User: Which surface of this AbrB/MazE/SpoVT family DNA-binding domain protein does the antibody Fv cover?

Target: MKSTGIVRNVDELGRVVIPKELRRTLGIGEKDPLEIFTYGEQIILRKYVPGCILTGDTEDLIDFKGKLVSKAAIREMAAAAGLH

Starting Fv: VH: QVQLQESGPGLVKPSETLSLTCTVSGGSVSSGYSSWGWIRQPPGKGLEWIGSIFASGTTNYNPSLKSRVTISVDTSKNQFSLKMNSMTAADTAVYYCARLHQSAEDPTDDDVYLSIGYWGQGTLVTVSS VL: QSALTQPPSVSGAPGQRVAISCTGSSAFKGGDINVHWYQQLPRTAPKLLIYGNTKRASGVPDRFSGSQSGTSASLVITGLQPEDEADYFCQSWLILQGELVFGTGTKVTVL

Here is the predicted structure of the unmutated complex.
């Protein structure tokens, strides 16, 4: 873990501005969703990438009735159901 | 009004360790959001960042020097220091201590960067057998 | 191989305009750079001239100005004077890497 050397105050509404250069370098655009994690006394922000509702996989996704499902998960479900 | 003064030996033998100290006056080494740095300049050449230490005690080093460099703070003496191991003739340079300054403290401004607001006078360190 | 590249030298007669470029390498993939400029008179420590691409440090004459476009920045000196003969360095902070980088340096000669 490296320090950016930047310190920012939390405002009265609990907001922290992410530096513009950091957002651009990490590919975080306006209105992009961020997932918020905790680790000890730390708050970790990571770019949220929607994935398969069953497995969390982010590759080979299809939209089935408004839900994202990976082709791998579909194949597993087909096998579990005895379909080929 | 912040002033920085380097101190330490001007001559170091090859393979030995350089130890330099920067004394801070007109401000506290532990104050604000400031960080402290070491920069060197070989005679007639450009500037090279060695490393920085933040108020938190976290350190960042130039990757090319990282294995040989330690920067530390002594709050009781209002000083910060540089140690550099395994000195060679290529390490002959003027060594500057510096105060790094975060350019924007406005919480609504996302245009944030680090500059060098204060430089020491510099001290020549010669590595000679 | 430097992250910030400057011309080795520029020159001008008294009263003329000179410009010094500072060009970022591929390490500045995030887009716009933030560049600070330092003047180093012979046998002295560098002194901050311009920070945040465009802002003059306290006591710096308005004939010094800075600008930025994309990964390049420029320092312009108008009304060049003999005391402006010095080395000039740009500097940036690679925020993701947490690393301070200097430009290669430019010697300004007053003819």
């Amino acid at each position: 873990m490296k320090s950016t050397g930047i310190v920012r105050n939390v405002d009265e509404l609990g907001r922290v501005v992410i530096p513009k250069e950091l957002r651009r370098t990490l590919g975080i655009g306006e209105k992009d969703p961020l997932e918020i994690f905790t680790y000890g006394e730390q708050i970790i922000l990571r770019k949220y990438v929607p994935g398969c509702i069953l497995t969390g996989d982010t590759e080979d996704l299809i939209d089935f009735k408004g839900k994202l499902v990976s082709k791998a998960a579909i194949r597993e479900m087909a096998a579990a159901a005895g379909l080929h | 009004q912040v002033q920085l003064q380097e101190s330490g030996p001007g001559l170091v033998k090859p393979s030995e360790t350089l130890s330099l100290t920067c004394t801070v006056s007109g401000g506290s080494v532990s104050s604000g959001y400031s960080s402290w740095g070491w920069i060197r300049q070989p005679p007639g050449k450009g500037l090279e960042w060695i490393g920085s230490i933040f108020a938190s005690g976290t350190t960042n080093y130039n990757p090319s020097l990282k294995s040989r460099v330690t920067i530390s703070v002594d709050t009781s003496k209002n000083q910060f220091s540089l140690k550099m191991n395994s000195m060679t003739a290529a390490d002959t340079a003027v060594y500057y201590c510096a105060r790094l300054h975060q350019s924007a403290e406005d919480p609504t401004d996302d245009d944030v960067y680090l500059s060098i607001g204060y430089w020491g006078q510099g001290t020549l360190v010669t590595v000679s057998s | 191989q430097s992250a910030l590249t400057q011309p080795p030298s520029v020159s001008g007669a008294p009263g003329q305009r000179v410009a010094i470029s500072c060009t970022g390498s591929s390490a500045f993939k995030g887009g716009d750079i933030n560049v600070h400029w330092y003047q180093q008179l012979p046998r002295t420590a560098p002194k901050l001239l311009i920070y945040g691409n465009t802002k003059r440090a306290s006591g710096v004459p308005d004939r010094f100005s800075g600008s930025q476009s994309g990964t390049s920045a420029s320092l312009v000196i108008t009304g060049l004077q003999p005391e402006d003969e010095a080395d000039y360095f740009c500097q940036s902070w690679l925020i993701l890497q947490g690393e301070l980088v200097f430009g290669t340096g430019t010697k300004v000669t007053v003819l």

Advisor: It covers loop residues Lys2 to Asn9 and Val17 to Pro19, plus the helix from Lys20 to Leu26. All structures here are computed, and every effect comes from a model's assessment of the interface, not from measurement. Target residues have no prefix, H: and L: mark the heavy and light chains, and numbering is sequential along each.

User: The first round tries L:Gly31Lys in CDR-L1, where the glycine has no steady target contact. What happens?

Advisor: Predicted affinity holds level, so the starting design remains the reference, the best so far. The lysine only grazes Thr25, probably too lightly to matter.

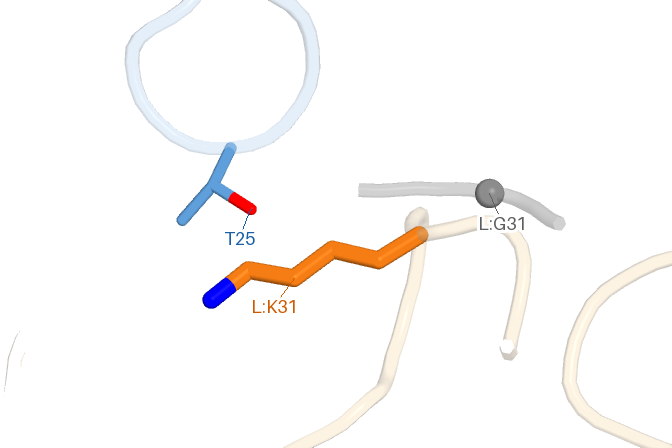
L:Gly31Lys near Thr25, with the old side chain gray, the new one orange and target residues blue. The close-ups each come from a single predicted structure, whose polar contacts are dashed; a bond that most other predictions lack is treated as absent in the text.

User: And L:Gly30Glu, where the glycine brushes Arg24 and Thr25?

Advisor: Predicted affinity hardly moves, and the glycine stays. Although its charge complements Arg24, the glutamate finds no lasting partner.

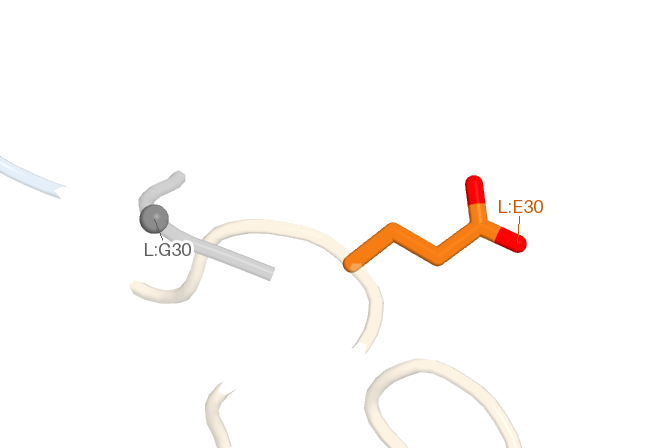
L:Gly30Glu, with the old binder laid onto the new pose and no target residue close enough to draw.

User: In CDR-L3, L:Gln97 lightly touches Lys2. What does L:Gln97Leu do?

Advisor: Predicted affinity rises, making this the reference. The leucine's backbone hydrogen-bonds to Lys2 and that of L:Ile95 to Glu21, while H:Tyr33 loses its bond to Asn9. Backbone bonds need no particular side chain, so the loop may simply settle differently.

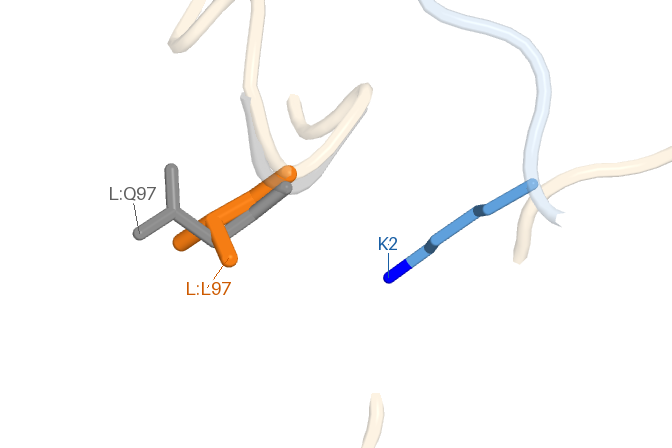
L:Gln97Leu beside Lys2.

User: H:Gln102 in CDR-H3 rests against Ile6 and hydrogen-bonds to the Val7 backbone. How does H:Gln102Leu fare?

Advisor: Predicted affinity falls sharply, and the glutamine stays. The model cannot place this variant with confidence, so its contacts are unknown. Leucine lacks the side-chain amide, which suggests that the bond to Val7 is an anchor.

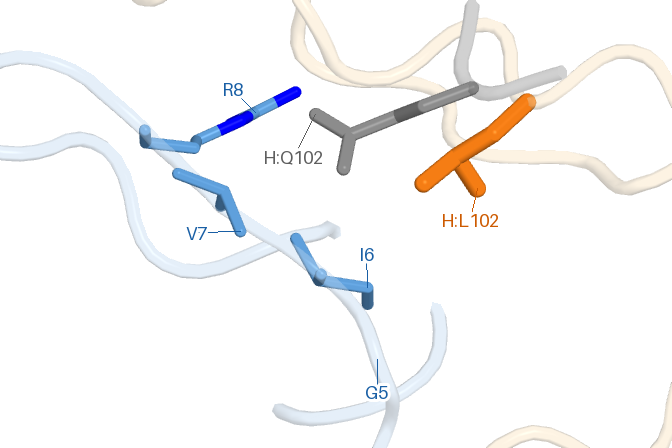
H:Gln102Leu with Gly5, Ile6, Val7 and Arg8.

User: L:Leu96 lies against Leu22, Thr25 and Leu26 on the helix. What about L:Leu96Tyr?

Advisor: The reference takes on the tyrosine, because predicted affinity rises. It meets the same residues, and the L:Gly30 backbone gains a hydrogen bond to Arg24. The broad ring plausibly covers this largely nonpolar patch more fully.

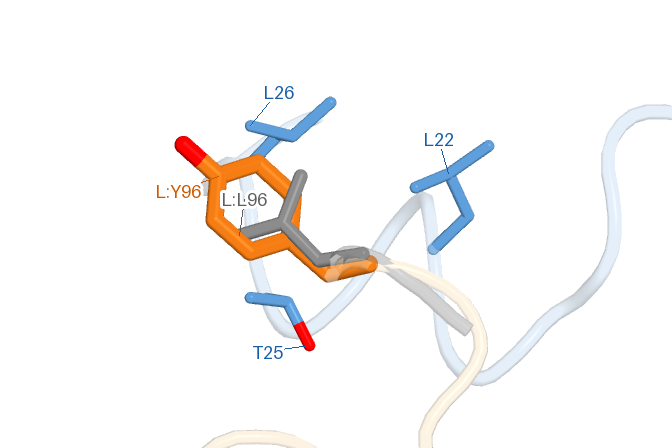
L:Leu96Tyr against Leu22, Thr25 and Leu26.

User: The next round combines H:His101Gln, H:Pro107Glu and H:Leu114Ile in CDR-H3. The histidine has no stable target contact, the proline's backbone bonds to Arg8, and the leucine sits against Gly5 and Ile6. What follows?

Advisor: Predicted affinity rises, and all three enter the reference. Each keeps its predecessor's contact pattern, while the L:Gly30 bond to Arg24 disappears. The contacts do not explain the gain, and no single substitution can take the credit.

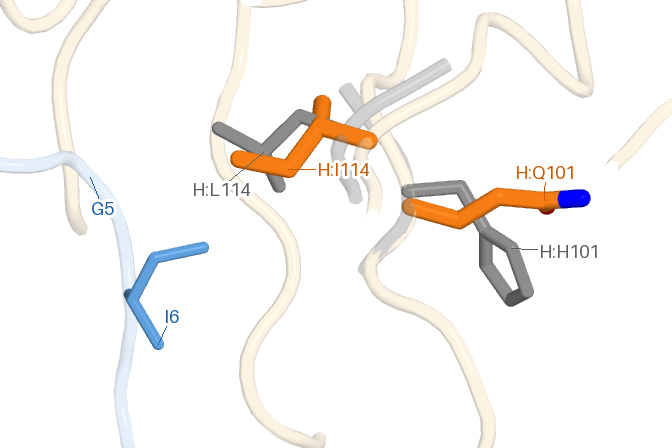
H:Leu114Ile and H:His101Gln, with Gly5 and Ile6.

User: Now take H:Asp109Ser, H:Ile114Leu and L:Tyr96Asn together. The aspartate's backbone bonds to Arg8, the isoleucine contacts Gly5 and Ile6, and the tyrosine covers Leu22, Thr25 and Leu26.

Advisor: Predicted affinity falls steeply, and none is kept. The serine preserves the Arg8 bond, but H:Leu114 only skims Gly5, and L:Asn96 reaches Thr25 alone. CDR-L3 also loses its backbone bonds to Glu21 and Lys2. Reduced nonpolar packing is a likely cause, though the blame cannot be divided among the substitutions.

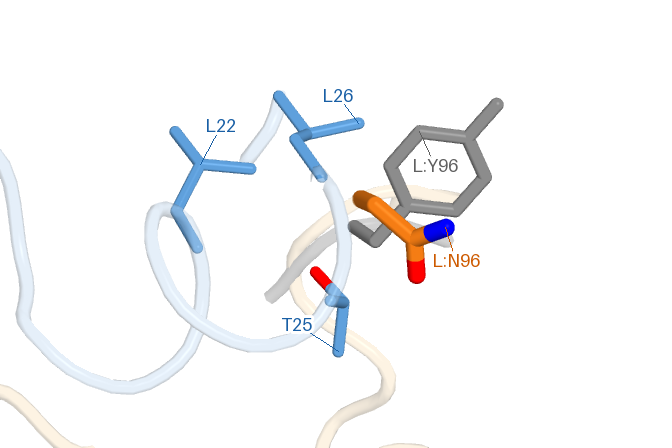
L:Tyr96Asn with Leu22, Thr25 and Leu26.

User: What about L:Tyr96Leu alone, on that same helix patch?

Advisor: Predicted affinity falls, so the tyrosine remains. Leucine still reaches Leu22, Thr25 and Leu26. This agrees with the earlier round in the opposite direction, suggesting that the larger ring fits them better.

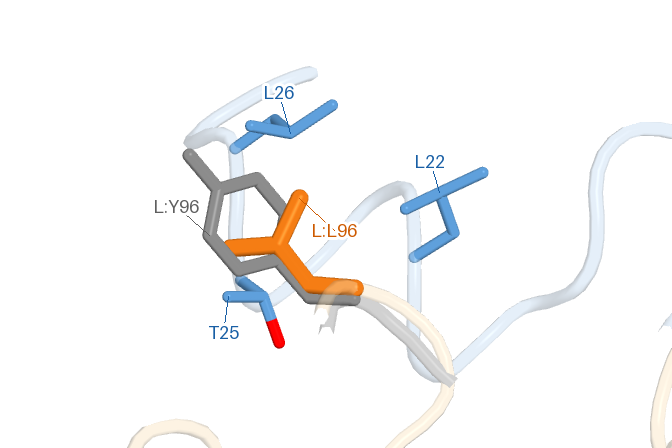
L:Tyr96Leu against Leu22, Thr25 and Leu26.

User: L:Ile95 nestles among Thr4, Ile6, Glu21 and Leu22, with its backbone bonded to Glu21. What comes of L:Ile95Leu?

Advisor: With leucine, predicted affinity falls, and the reference stands. The new residue keeps the bond but trades Thr4 for Pro19, and L:Tyr96 loses contact with Leu22. The two side chains are the same size, so isoleucine's branch near the backbone probably suits this space between loop and helix.

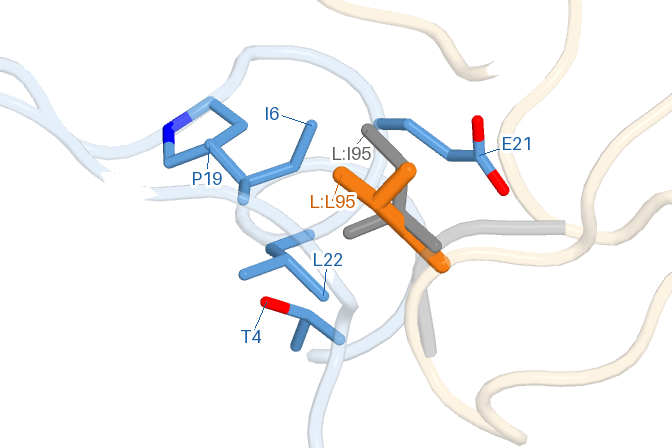
L:Ile95Leu among Thr4, Ile6, Pro19, Glu21 and Leu22.

User: In CDR-H1, H:Tyr33 contacts Val7 and Asn9, hydrogen-bonding to the latter in this reference. And H:Tyr33Arg?

Advisor: Predicted affinity is about the same, so the tyrosine stays. Arginine bonds to Asn9 and the Val7 backbone, while H:Glu107 gains a salt bridge to Arg8 and a bond to the Asn9 backbone. The new positive charge also lies near Arg8, and repulsion may offset those gains.

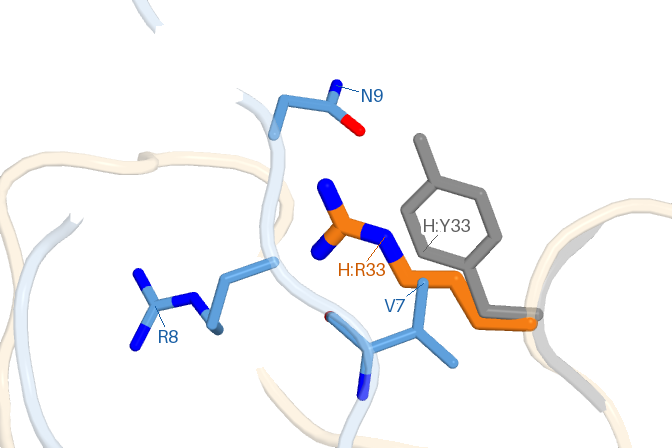
H:Tyr33Arg near Val7, Arg8 and Asn9.

User: L:Trp93 leans on Thr4 and hydrogen-bonds to its backbone. What does L:Trp93Glu give?

Advisor: There is a large fall in predicted affinity, and the substitution is discarded. Glutamate makes no steady target contact. CDR-H3 picks up contacts along Val7 to Asn9, but H:Asp109 loses its bond to Arg8 and H:Asp110 lets go of Lys20. Tryptophan's ring and hydrogen-bond donor seem to steady the wider interface, and a carboxylate supplies neither.

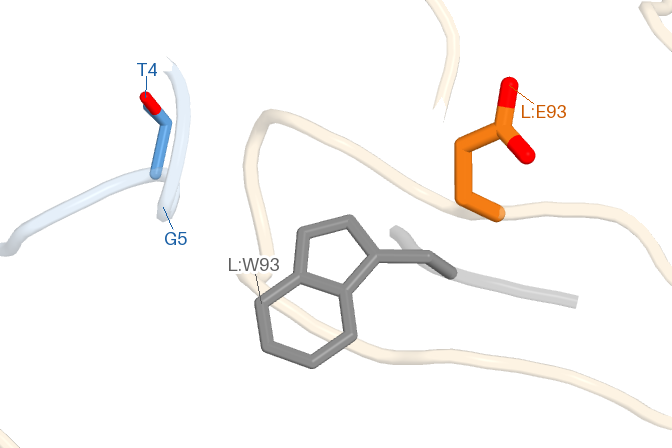
L:Trp93Glu beside Thr4 and Gly5.

User: In the current reference, L:Gly31 just brushes Arg24. How about L:Gly31His?

Advisor: No real change appears in predicted affinity, and the glycine stays. Histidine settles against Glu21, Arg24 and Thr25 and hydrogen-bonds to Thr25. These polar contacts may only repay the cost of displacing water.

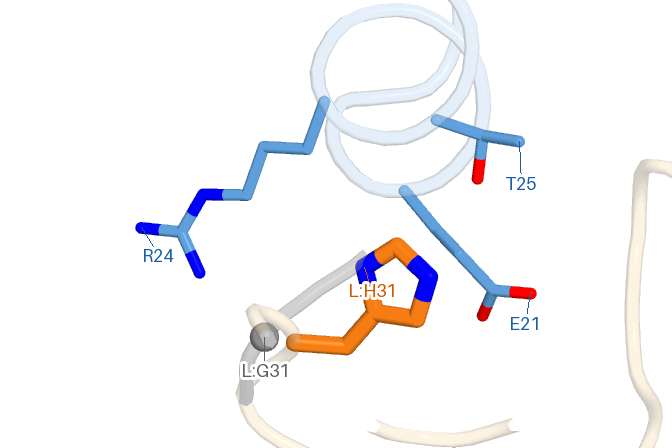
L:Gly31His with Glu21, Arg24 and Thr25.

User: H:Phe54 in CDR-H2 lies over Gly5 and Val7. What happens with H:Phe54Leu?

Advisor: Predicted affinity stays level, leaving the reference unchanged. Leucine keeps Val7, though both it and H:Ile114 are out of contact with Gly5. A smaller nonpolar side chain apparently suffices.

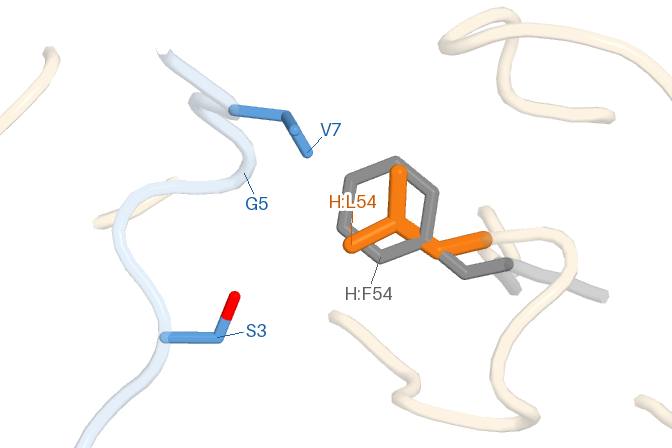
H:Phe54Leu with Ser3, Gly5 and Val7.

User: L:Leu97 bonds to Lys2 through its backbone. What does reverting it with L:Leu97Gln do?

Advisor: Predicted affinity is essentially unchanged, and the leucine is retained. Glutamine makes the same backbone bond, so leucine's earlier advantage may depend on the surrounding sequence.

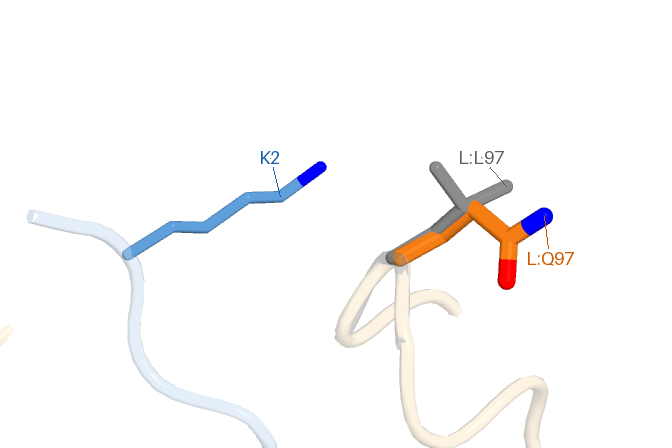
L:Leu97Gln beside Lys2.

User: And L:Ile95His, replacing the isoleucine among Thr4, Ile6, Glu21 and Leu22?

Advisor: Predicted affinity falls a long way, so the isoleucine stays. Histidine keeps the contact and backbone bond with Glu21 but loses Thr4, Ile6 and Leu22, while H:Asp111 newly touches Lys20. A flat, polar ring seems poorly matched to this mostly nonpolar space.

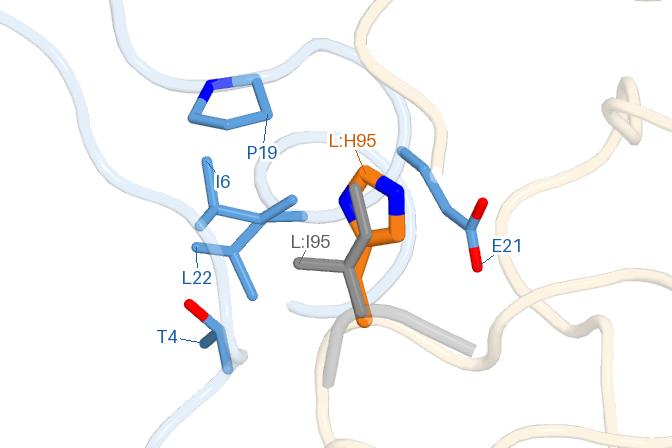
L:Ile95His with Thr4, Ile6, Pro19, Glu21 and Leu22.

User: H:Tyr33 touches Val7 and Asn9 and bonds to Asn9. What is the effect of H:Tyr33Phe?

Advisor: It leaves predicted affinity about where it is, and the reference holds. Phenylalanine touches both residues without the hydrogen bond, so the hydroxyl appears dispensable.

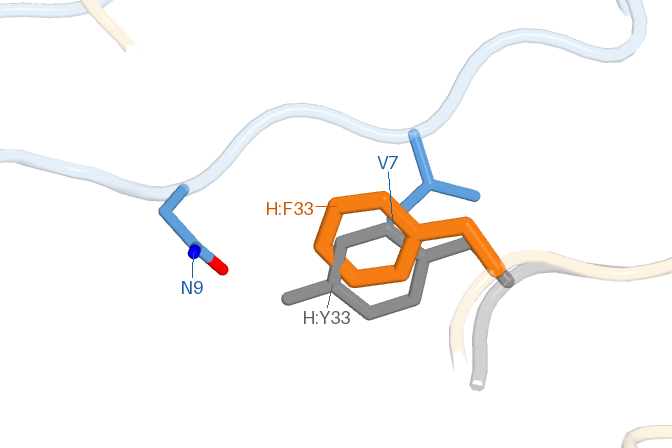
H:Tyr33Phe beside Val7 and Asn9.

User: H:Thr108 in CDR-H3 grazes Arg8 and Val17. What about H:Thr108Ile?

Advisor: Predicted affinity shows no clear shift, and the threonine stays. Isoleucine only brushes Val17, probably burying too little surface to help.

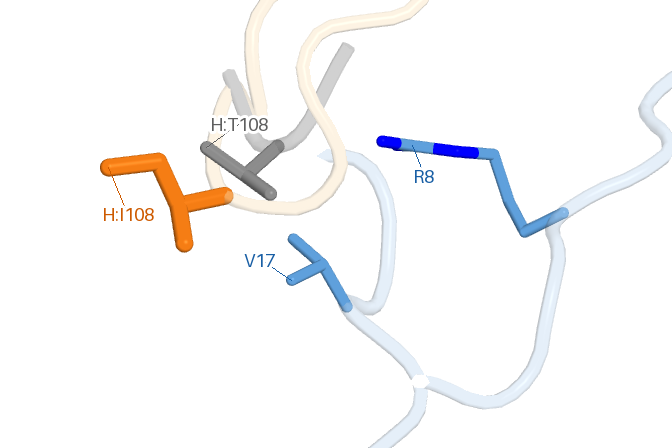
H:Thr108Ile near Arg8 and Val17.

User: Which design is best overall?

Advisor: It is the reference from the sixth round, carrying L:Gln97Leu, L:Leu96Tyr, H:His101Gln, H:Pro107Glu and H:Leu114Ile. Its predicted affinity is far above the starting design's, and the modelled interface is moderately confident.

Final Fv: VH: QVQLQESGPGLVKPSETLSLTCTVSGGSVSSGYSSWGWIRQPPGKGLEWIGSIFASGTTNYNPSLKSRVTISVDTSKNQFSLKMNSMTAADTAVYYCARLQQSAEDETDDDVYISIGYWGQGTLVTVSS VL: QSALTQPPSVSGAPGQRVAISCTGSSAFKGGDINVHWYQQLPRTAPKLLIYGNTKRASGVPDRFSGSQSGTSASLVITGLQPEDEADYFCQSWLIYLGELVFGTGTKVTVL

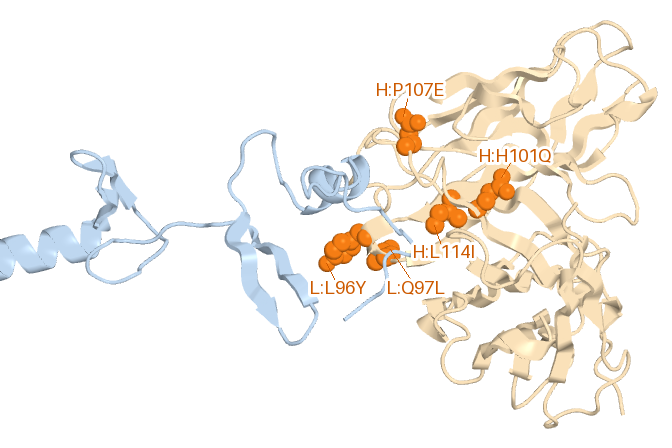
The final complex, with the target pale blue, the binder pale orange and side chains that differ from the start as orange spheres.

User: What does this target want from a binder?

Advisor: The predictions favor nonpolar packing by CDR-L3, with isoleucine at L:95 between Ile6 and Leu22 and tyrosine at L:96 over Leu22, Thr25 and Leu26. They also favor side chains that hydrogen-bond to the target's loop backbone: L:Trp93 at Thr4 and H:Gln102 at Val7.

Around these, CDR-H3 holds Arg8 through backbone bonds and packs against Ile6 with H:Val112 and H:Ile114. H:Asp110 and L:Asp32 form salt bridges with Arg23 and Arg24, though neither is tested by substitution.

The tried alternatives at L:30, L:31, H:33, H:54 and H:108 make little predicted difference, even when they add contacts. The predictions argue against leucine or histidine at L:95, shrinking L:96, glutamate at L:93, and losing the amide at H:102.